The starting design is a 114-residue nanobody set against a largely helical face of FliS, a flagellar export chaperone from Micrococcaceae. Every structure here is a computed model, and every binding outcome is a prediction drawn from such models.

Target: MMNPALKRAQLNREAILSASPARLLTMLYDRLLVDLNRAEAAQLSGNWPAASENLVHAQSIIAELISSLNSDLWSGATQLHSLYAFSTQLLIDANIKRDPALTRQAITLMEPLRQTWHEAASAPAVPVVGGEHIG

Starting nanobody: DVQLQESGGGLVQAGGSLRLSCAASGSVDNFLILGWWRQAPGKEREFVARIFGGESIYLADSVKGRFTISIDSAENTLALQMNRLKPEDTAVYYCFALSLGAYWGQGTQVTVSS

In silico complex, binder last:
């Protein structure tokens, strides 16, 4: 059963973007990784206002990913939600502590997911999260 | 803090088969991603196969139809069955797990002779 808040967020995004679920996720993840890389670069150069701007924007993207997550639909939803929550905390701490290592840690967690969604968007959909289901 | 240990690598003739296993210190059912990457000499590490959310299987185009990935919950291992091996499959094969961290094994060598 879909969480009502998640369903509303999912429906609103679909109406606005008119993109397939897998394509929508790839767009969000692409922007998320752009924000994170810009934040890391800003932190390394001491540009703290730019770092904060990009980290806050990245957090809003993760919040949108959380709100669109159908936690009742598949066994991996709980692990994915935990990873999103953990990443949000990493970004909050990276910003407060001005610590680019925490930003890099978030990048290393998100990049494998971004690759998964790109593969899903380029292949026939499967019931859970898309992608090829070859065993 | 998650430890991954690959086994099953070795030397095999072209057309042969190998089965790789990856033992994990945590439950294999708790990872968001479990998978295999490989690295040939002088090349970048490349994706081979993964299981997402314990259910969704993805395979690289170069191995589709020849390789099968699976989880054995009873043995707490991730497996890669490699059939119809080709010399271009020669590489170090790495187990990968994603949870609240990204973890790699130390790799196991697979060598396919012509």
């Amino acid at each position: 059963m879909m969480n009502p808040a998640l369903k509303r967020a999912q429906l609103n995004r679909e109406a606005i973007l008119s993109a397939s679920p897998a394509r929508l996720l790839t767009m969000l993840y692409d922007r998320l990784l752009v924000d994170l890389n810009r934040a890391e670069a800003a932190q390394l150069s001491g540009n703290w206002p730019a770092a904060s701007e990009n980290l806050v924007h990245a957090q809003s993207i993760i919040a949108e990913l959380i709100s669109s997550l159908n936690s009742d639909l598949w066994s991996g939803a709980t692990q994915l939600h935990s990873l999103y929550a953990f990443s949000t905390q990493l970004l909050i701490d990276a910003n407060i502590k001005r610590d680019p290592a925490l930003t890099r840690q978030a990048i290393t967690l998100m990049e494998p997911l971004r690759q998964t969604w790109h593969e899903a968007a380029s292949a026939p959909a499967v019931p859970v999260v898309g992608g090829e289901h070859i065993g | 803090d998650v430890q991954l240990q690959e086994s099953g690598g070795g030397l095999v003739q072209a057309g042969g088969s190998l089965r790789l296993s990856c033992a994990a210190s945590g439950s294999v059912d708790n990872f968001l991603i479990l998978g295999w990457w490989r690295q040939a000499p002088g090349k970048e590490r490349e994706f081979v196969a993964r299981i997402f959310g314990g259910e969704s299987i993805y395979l690289a185009d170069s191995v589709k139809g020849r390789f099968t990935i699976s989880i054995d919950s009873a043995e707490n291992t991730l497996a890669l069955q490699m059939n119809r091996l080709k010399p271009e499959d020669t590489a170090v094969y790495y187990c990968f797990a994603l949870s609240l961290g990204a973890y790699w094994g130390q790799g196991t060598q697979v060598t396919v002779s012509s």

Numbering runs sequentially along each chain, without an antibody scheme. In CDR1, L32 rests against the target's W74, L80 and L113, and I33 against its P112. CDR2 brings F52 and Y58 to the helix bearing the target's T116, along with polar contacts from R50, G53 and E55. In CDR3, F96, L98 and L100 cover a mostly hydrophobic stretch from the target's F86 to its P112. Each step mutates the parent, meaning the best design so far.

## Step 1: F52W

F52W may render the binder far less potent than the parent. F52 nestles against the target's W74, T116 and W117, while the variant cannot be placed reliably. Tryptophan is also aromatic, but its second ring probably needs more room than this site offers.

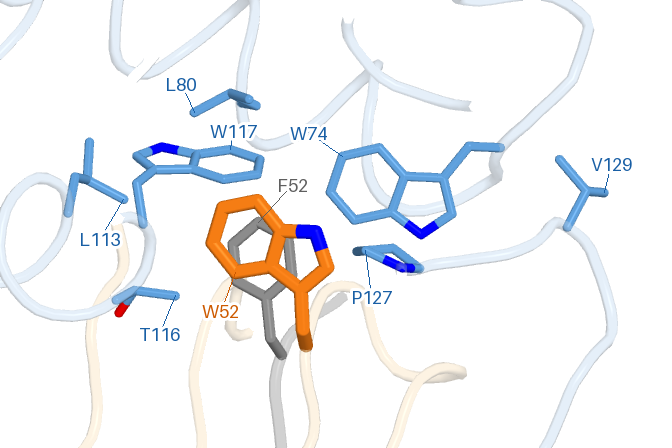
F52W near the target's W74, T116 and W117, with the old side chain gray, the new one orange and target residues blue. In every panel, a dashed line is a polar contact in that particular model; a bond that most other predictions lack is treated as absent in the text.

## Step 2: L32Y

The L32Y variant is predicted to lose a great deal of affinity. Leucine touches the target's W74, L80 and L113; with tyrosine, no dependable binding arrangement emerges. A rigid ring with a polar tip may fit poorly among these greasy neighbors.

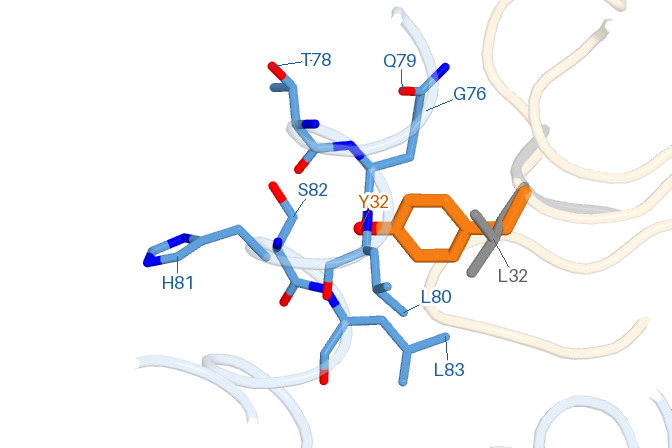
L32Y laid onto the parent's pose, near the target's Q79, L80 and L83.

## Step 3: F31I

In the model, F31I engages the target less strongly than the parent does. F31, in CDR1, only grazes the target's Q79, yet the variant's placement is uncertain. The contacts do not explain this; the ring may help shape its own loop.

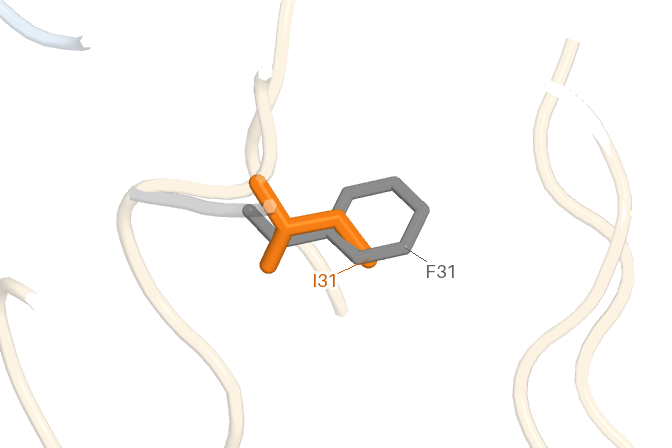
F31I, with no target residue close enough to be drawn.

## Step 4: L98I

In a word, the prediction for L98I is worse, and by a wide margin. L98 sits among the target's L83, L109 and L113, and the variant finds no convincing fit. Isoleucine is equally hydrophobic but branches nearer the backbone, which suggests that shape matters here.

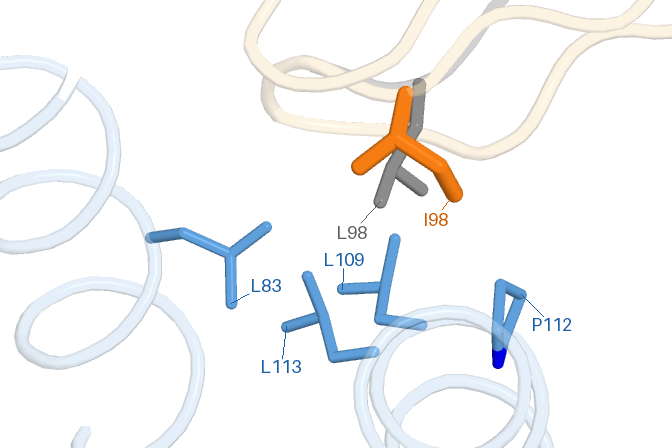
L98I beside the target's L83, L109, P112 and L113.

## Step 5: R50P

Bottom line on R50P: much poorer predicted binding. R50 hydrogen-bonds to the target's T116 and P112 backbone and forms a salt bridge with its E119. The variant has no trustworthy pose. Proline offers none of these bonds, and its constrained backbone may also distort the strand entering CDR2.

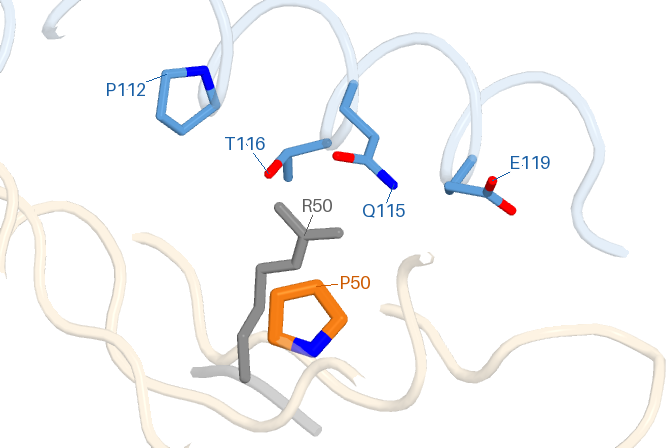
R50P facing the target's P112, T116 and E119.

## Step 6: L32F

L32F is expected to leave the binder much less potent than the parent. Leucine's contacts with the target's W74, L80 and L113 again give way to an unresolved placement. Phenylalanine lacks tyrosine's hydroxyl, so the ring itself is the likelier problem in both variants.

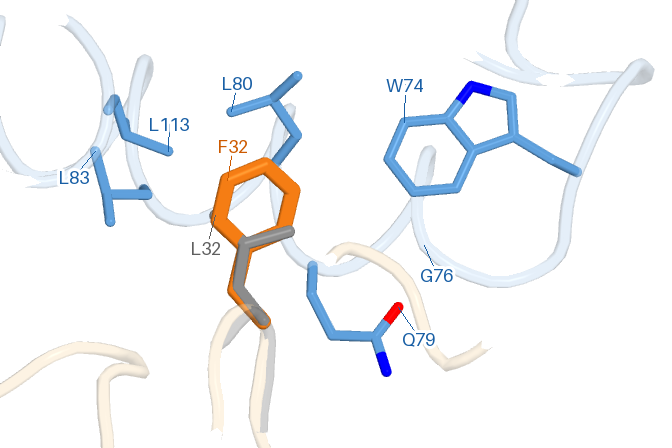
L32F laid onto the parent's pose, near the target's W74, L80 and L113.

## Step 7: L32I

The L32I variant roughly keeps its predicted affinity. Isoleucine retains the target's L80 but trades W74 and L113 for Q79 and L83. Elsewhere, R50 gains contact with the target's Q115, while the backbone hydrogen bonds from D29 to the target's Q79 and from G53 to its S75 disappear. The site seems to accept either aliphatic shape, but with no gain, L32 stays.

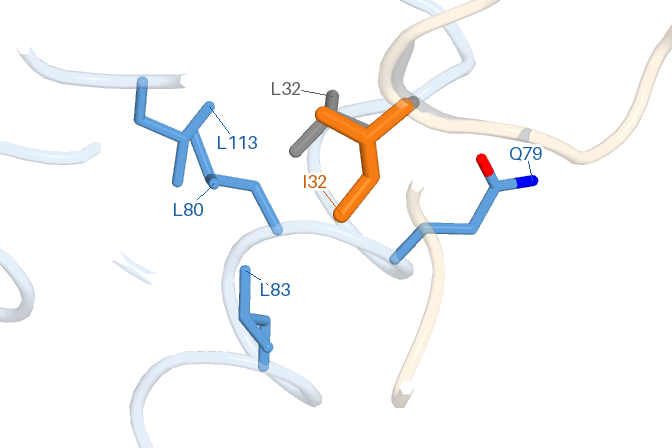
L32I near the target's Q79, L80 and L83, with the parent laid onto the new pose.

## Step 8: F52I

F52I is modeled to engage the target far less strongly than the parent. No reliable arrangement replaces the ring's contacts with the target's W74, T116 and W117. With both a larger aromatic and a smaller aliphatic faring badly, the site appears to need phenylalanine's size and flatness together.

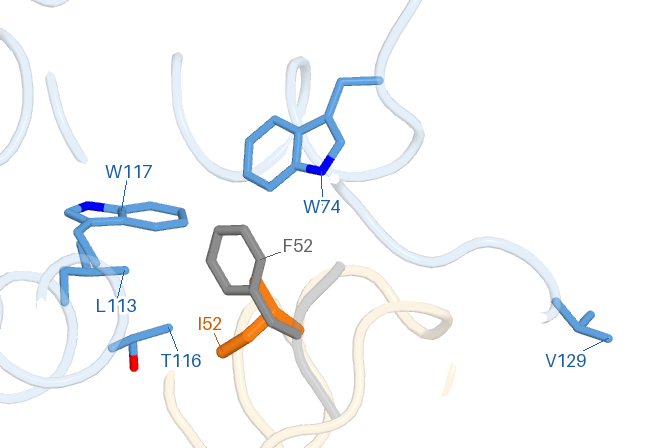
F52I beside the target's W74, T116 and W117.

## Step 9: S99W

Summed up briefly, S99W is predicted to be far worse. S99, in CDR3, just brushes the target's L83 and L109, and the variant does not settle convincingly. A light contact need not mean spare room: tryptophan may crowd the interface or displace the binder's flanking leucines.

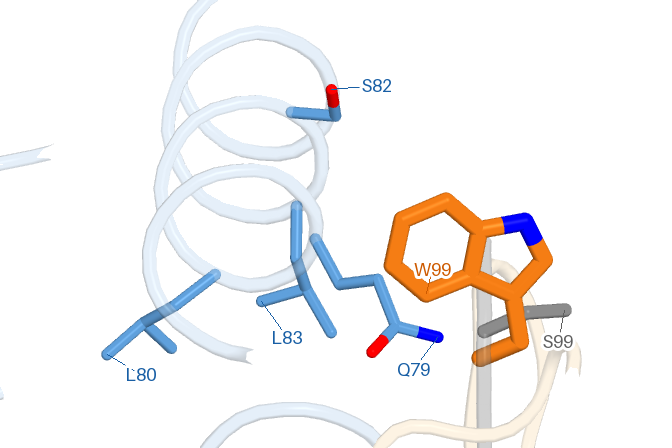
S99W near the target's Q79, L80, S82 and L83.

## Step 10: I33F

The verdict on I33F is sharply poorer computed binding. I33 lies against the target's P112, whereas the variant's position is in doubt. Aromatics often stack well on proline, but here the longer side chain may hold the two surfaces apart.

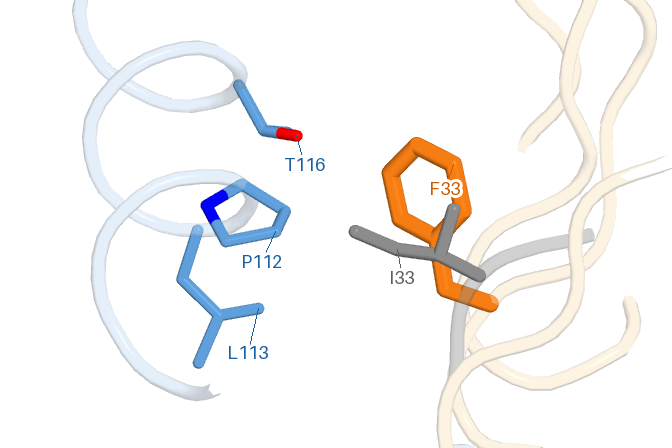
I33F beside the target's P112, L113 and T116.

## Step 11: L59K

L59K may leave the binder about as potent as the parent. Neither leucine nor lysine makes a lasting target contact from this CDR2 position, which probably explains why the added charge matters so little. The mutation is not kept.

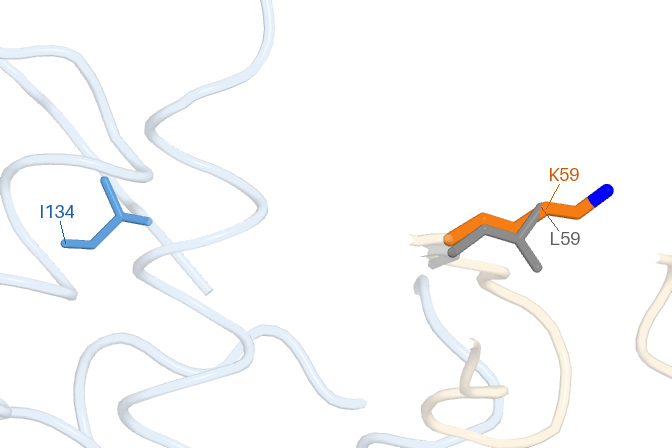
L59K with the target's I134.

## Step 12: G53A

The G53A variant is predicted to gain affinity and becomes the parent. Glycine's backbone hydrogen bond to the target's S75 is replaced by alanine's contact with its W74, which the binder's L32 no longer touches. A methyl group suits the indole surface and may also steady CDR2, plausibly outweighing the lost contacts.

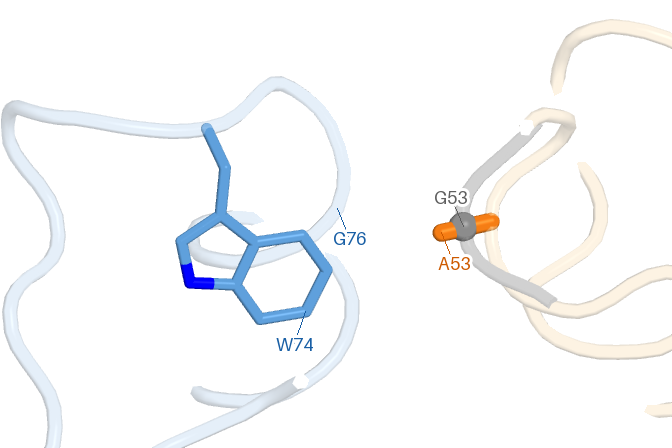
G53A near the target's W74 and G76.

## Step 13: R50N

In the prediction, R50N engages the target more strongly than the parent, and it is carried forward with G53A. In that parent, arginine leans on the target's Q115 and T116, hydrogen-bonds to T116 and forms the salt bridge with E119. Asparagine keeps only the T116 bond. The framework's W37 and F47 now reach the target's Q115, while L32 loses its contact with the target's L113.

The shorter side chain may let the framework approach more closely. The salt bridge appears dispensable, perhaps because pairing charges barely repays the cost of removing their water.

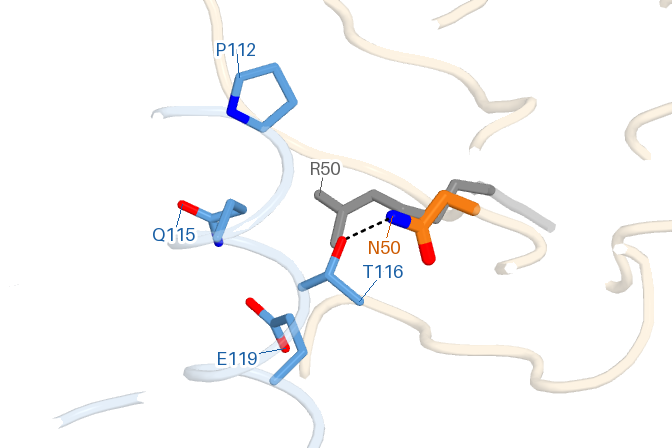
R50N facing the target's Q115, T116 and E119.

## Step 14: N30A

One word for the computed effect of N30A is neutral. In the current parent, N30 in CDR1 hydrogen-bonds to the target's Q79 through its backbone, and alanine does the same. The side chain seems to contribute little, and N30 is retained.

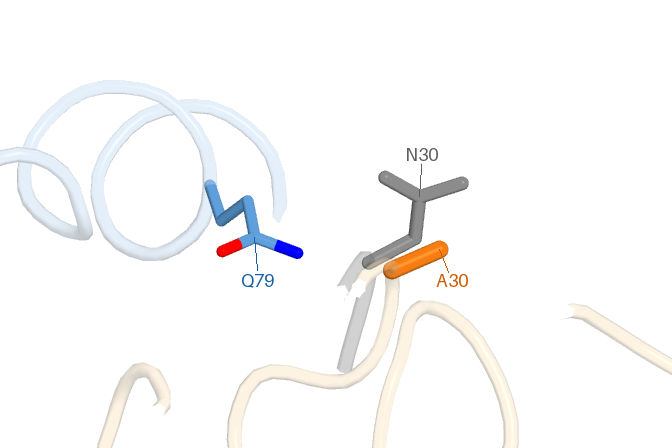
N30A beside the target's Q79.

## Step 15: G101F

The upshot of G101F is far poorer predicted binding. G101, in CDR3, skims the target's L109, and the variant yields no credible placement. The ring may lack room, or the loop may need a backbone conformation that only glycine adopts easily.

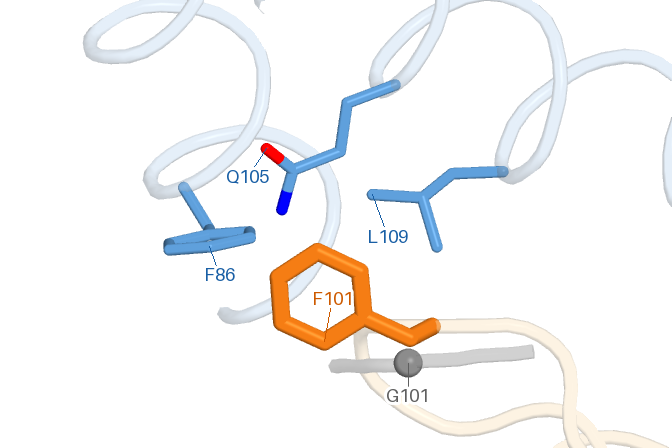
G101F laid onto the parent's pose, near the target's F86, Q105 and L109.

## Step 16: N50S

N50S is expected to make the binder less potent than the parent. Asparagine hydrogen-bonds to the target's T116, whereas serine makes only glancing contact. Serine is probably too short to hold that bond, so N50 stays.

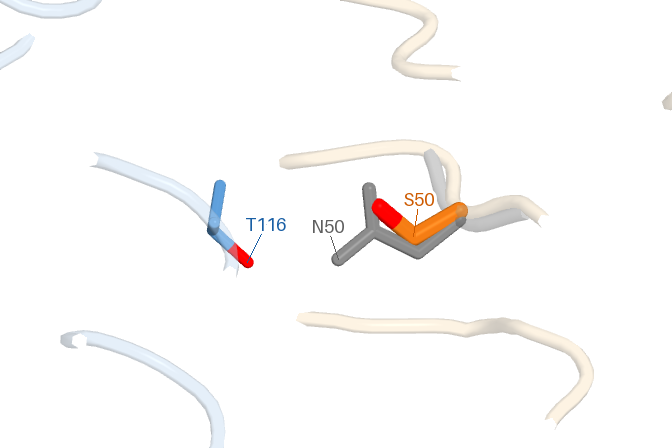
N50S beside the target's T116.

## The final design

The best design is R50N+G53A. It is predicted to bind far better than the start, with moderate confidence in the modeled interface.

Final nanobody: DVQLQESGGGLVQAGGSLRLSCAASGSVDNFLILGWWRQAPGKEREFVANIFAGESIYLADSVKGRFTISIDSAENTLALQMNRLKPEDTAVYYCFALSLGAYWGQGTQVTVSS

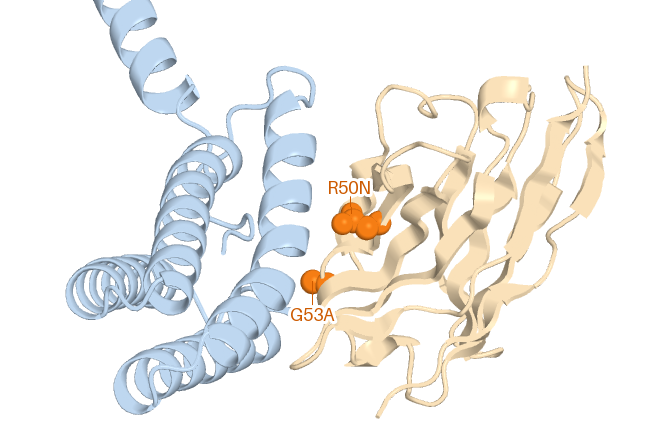
The final complex, with the target pale blue, the binder pale orange and the side chains of R50N+G53A as orange spheres.

The predictions favor a closely fitted hydrophobic core. The binder's F52 meets the target's W74, T116 and W117, and its L98 meets L83, L109 and L113. Position 32 suits leucine or isoleucine against the target's L80, and position 33 favors isoleucine over phenylalanine beside its P112. The binder's W37, F47, Y58, F96 and L100 extend the interface, though none was varied.

Around that core, the predictions favor alanine at binder position 53 against the target's W74, and at position 50 a compact polar side chain that still reaches the target's T116, with asparagine the best tried. They argue against aromatic rings at binder positions 32, 33, 99 and 101, proline or serine at 50, and even conservative-looking replacements of F31, F52 and L98.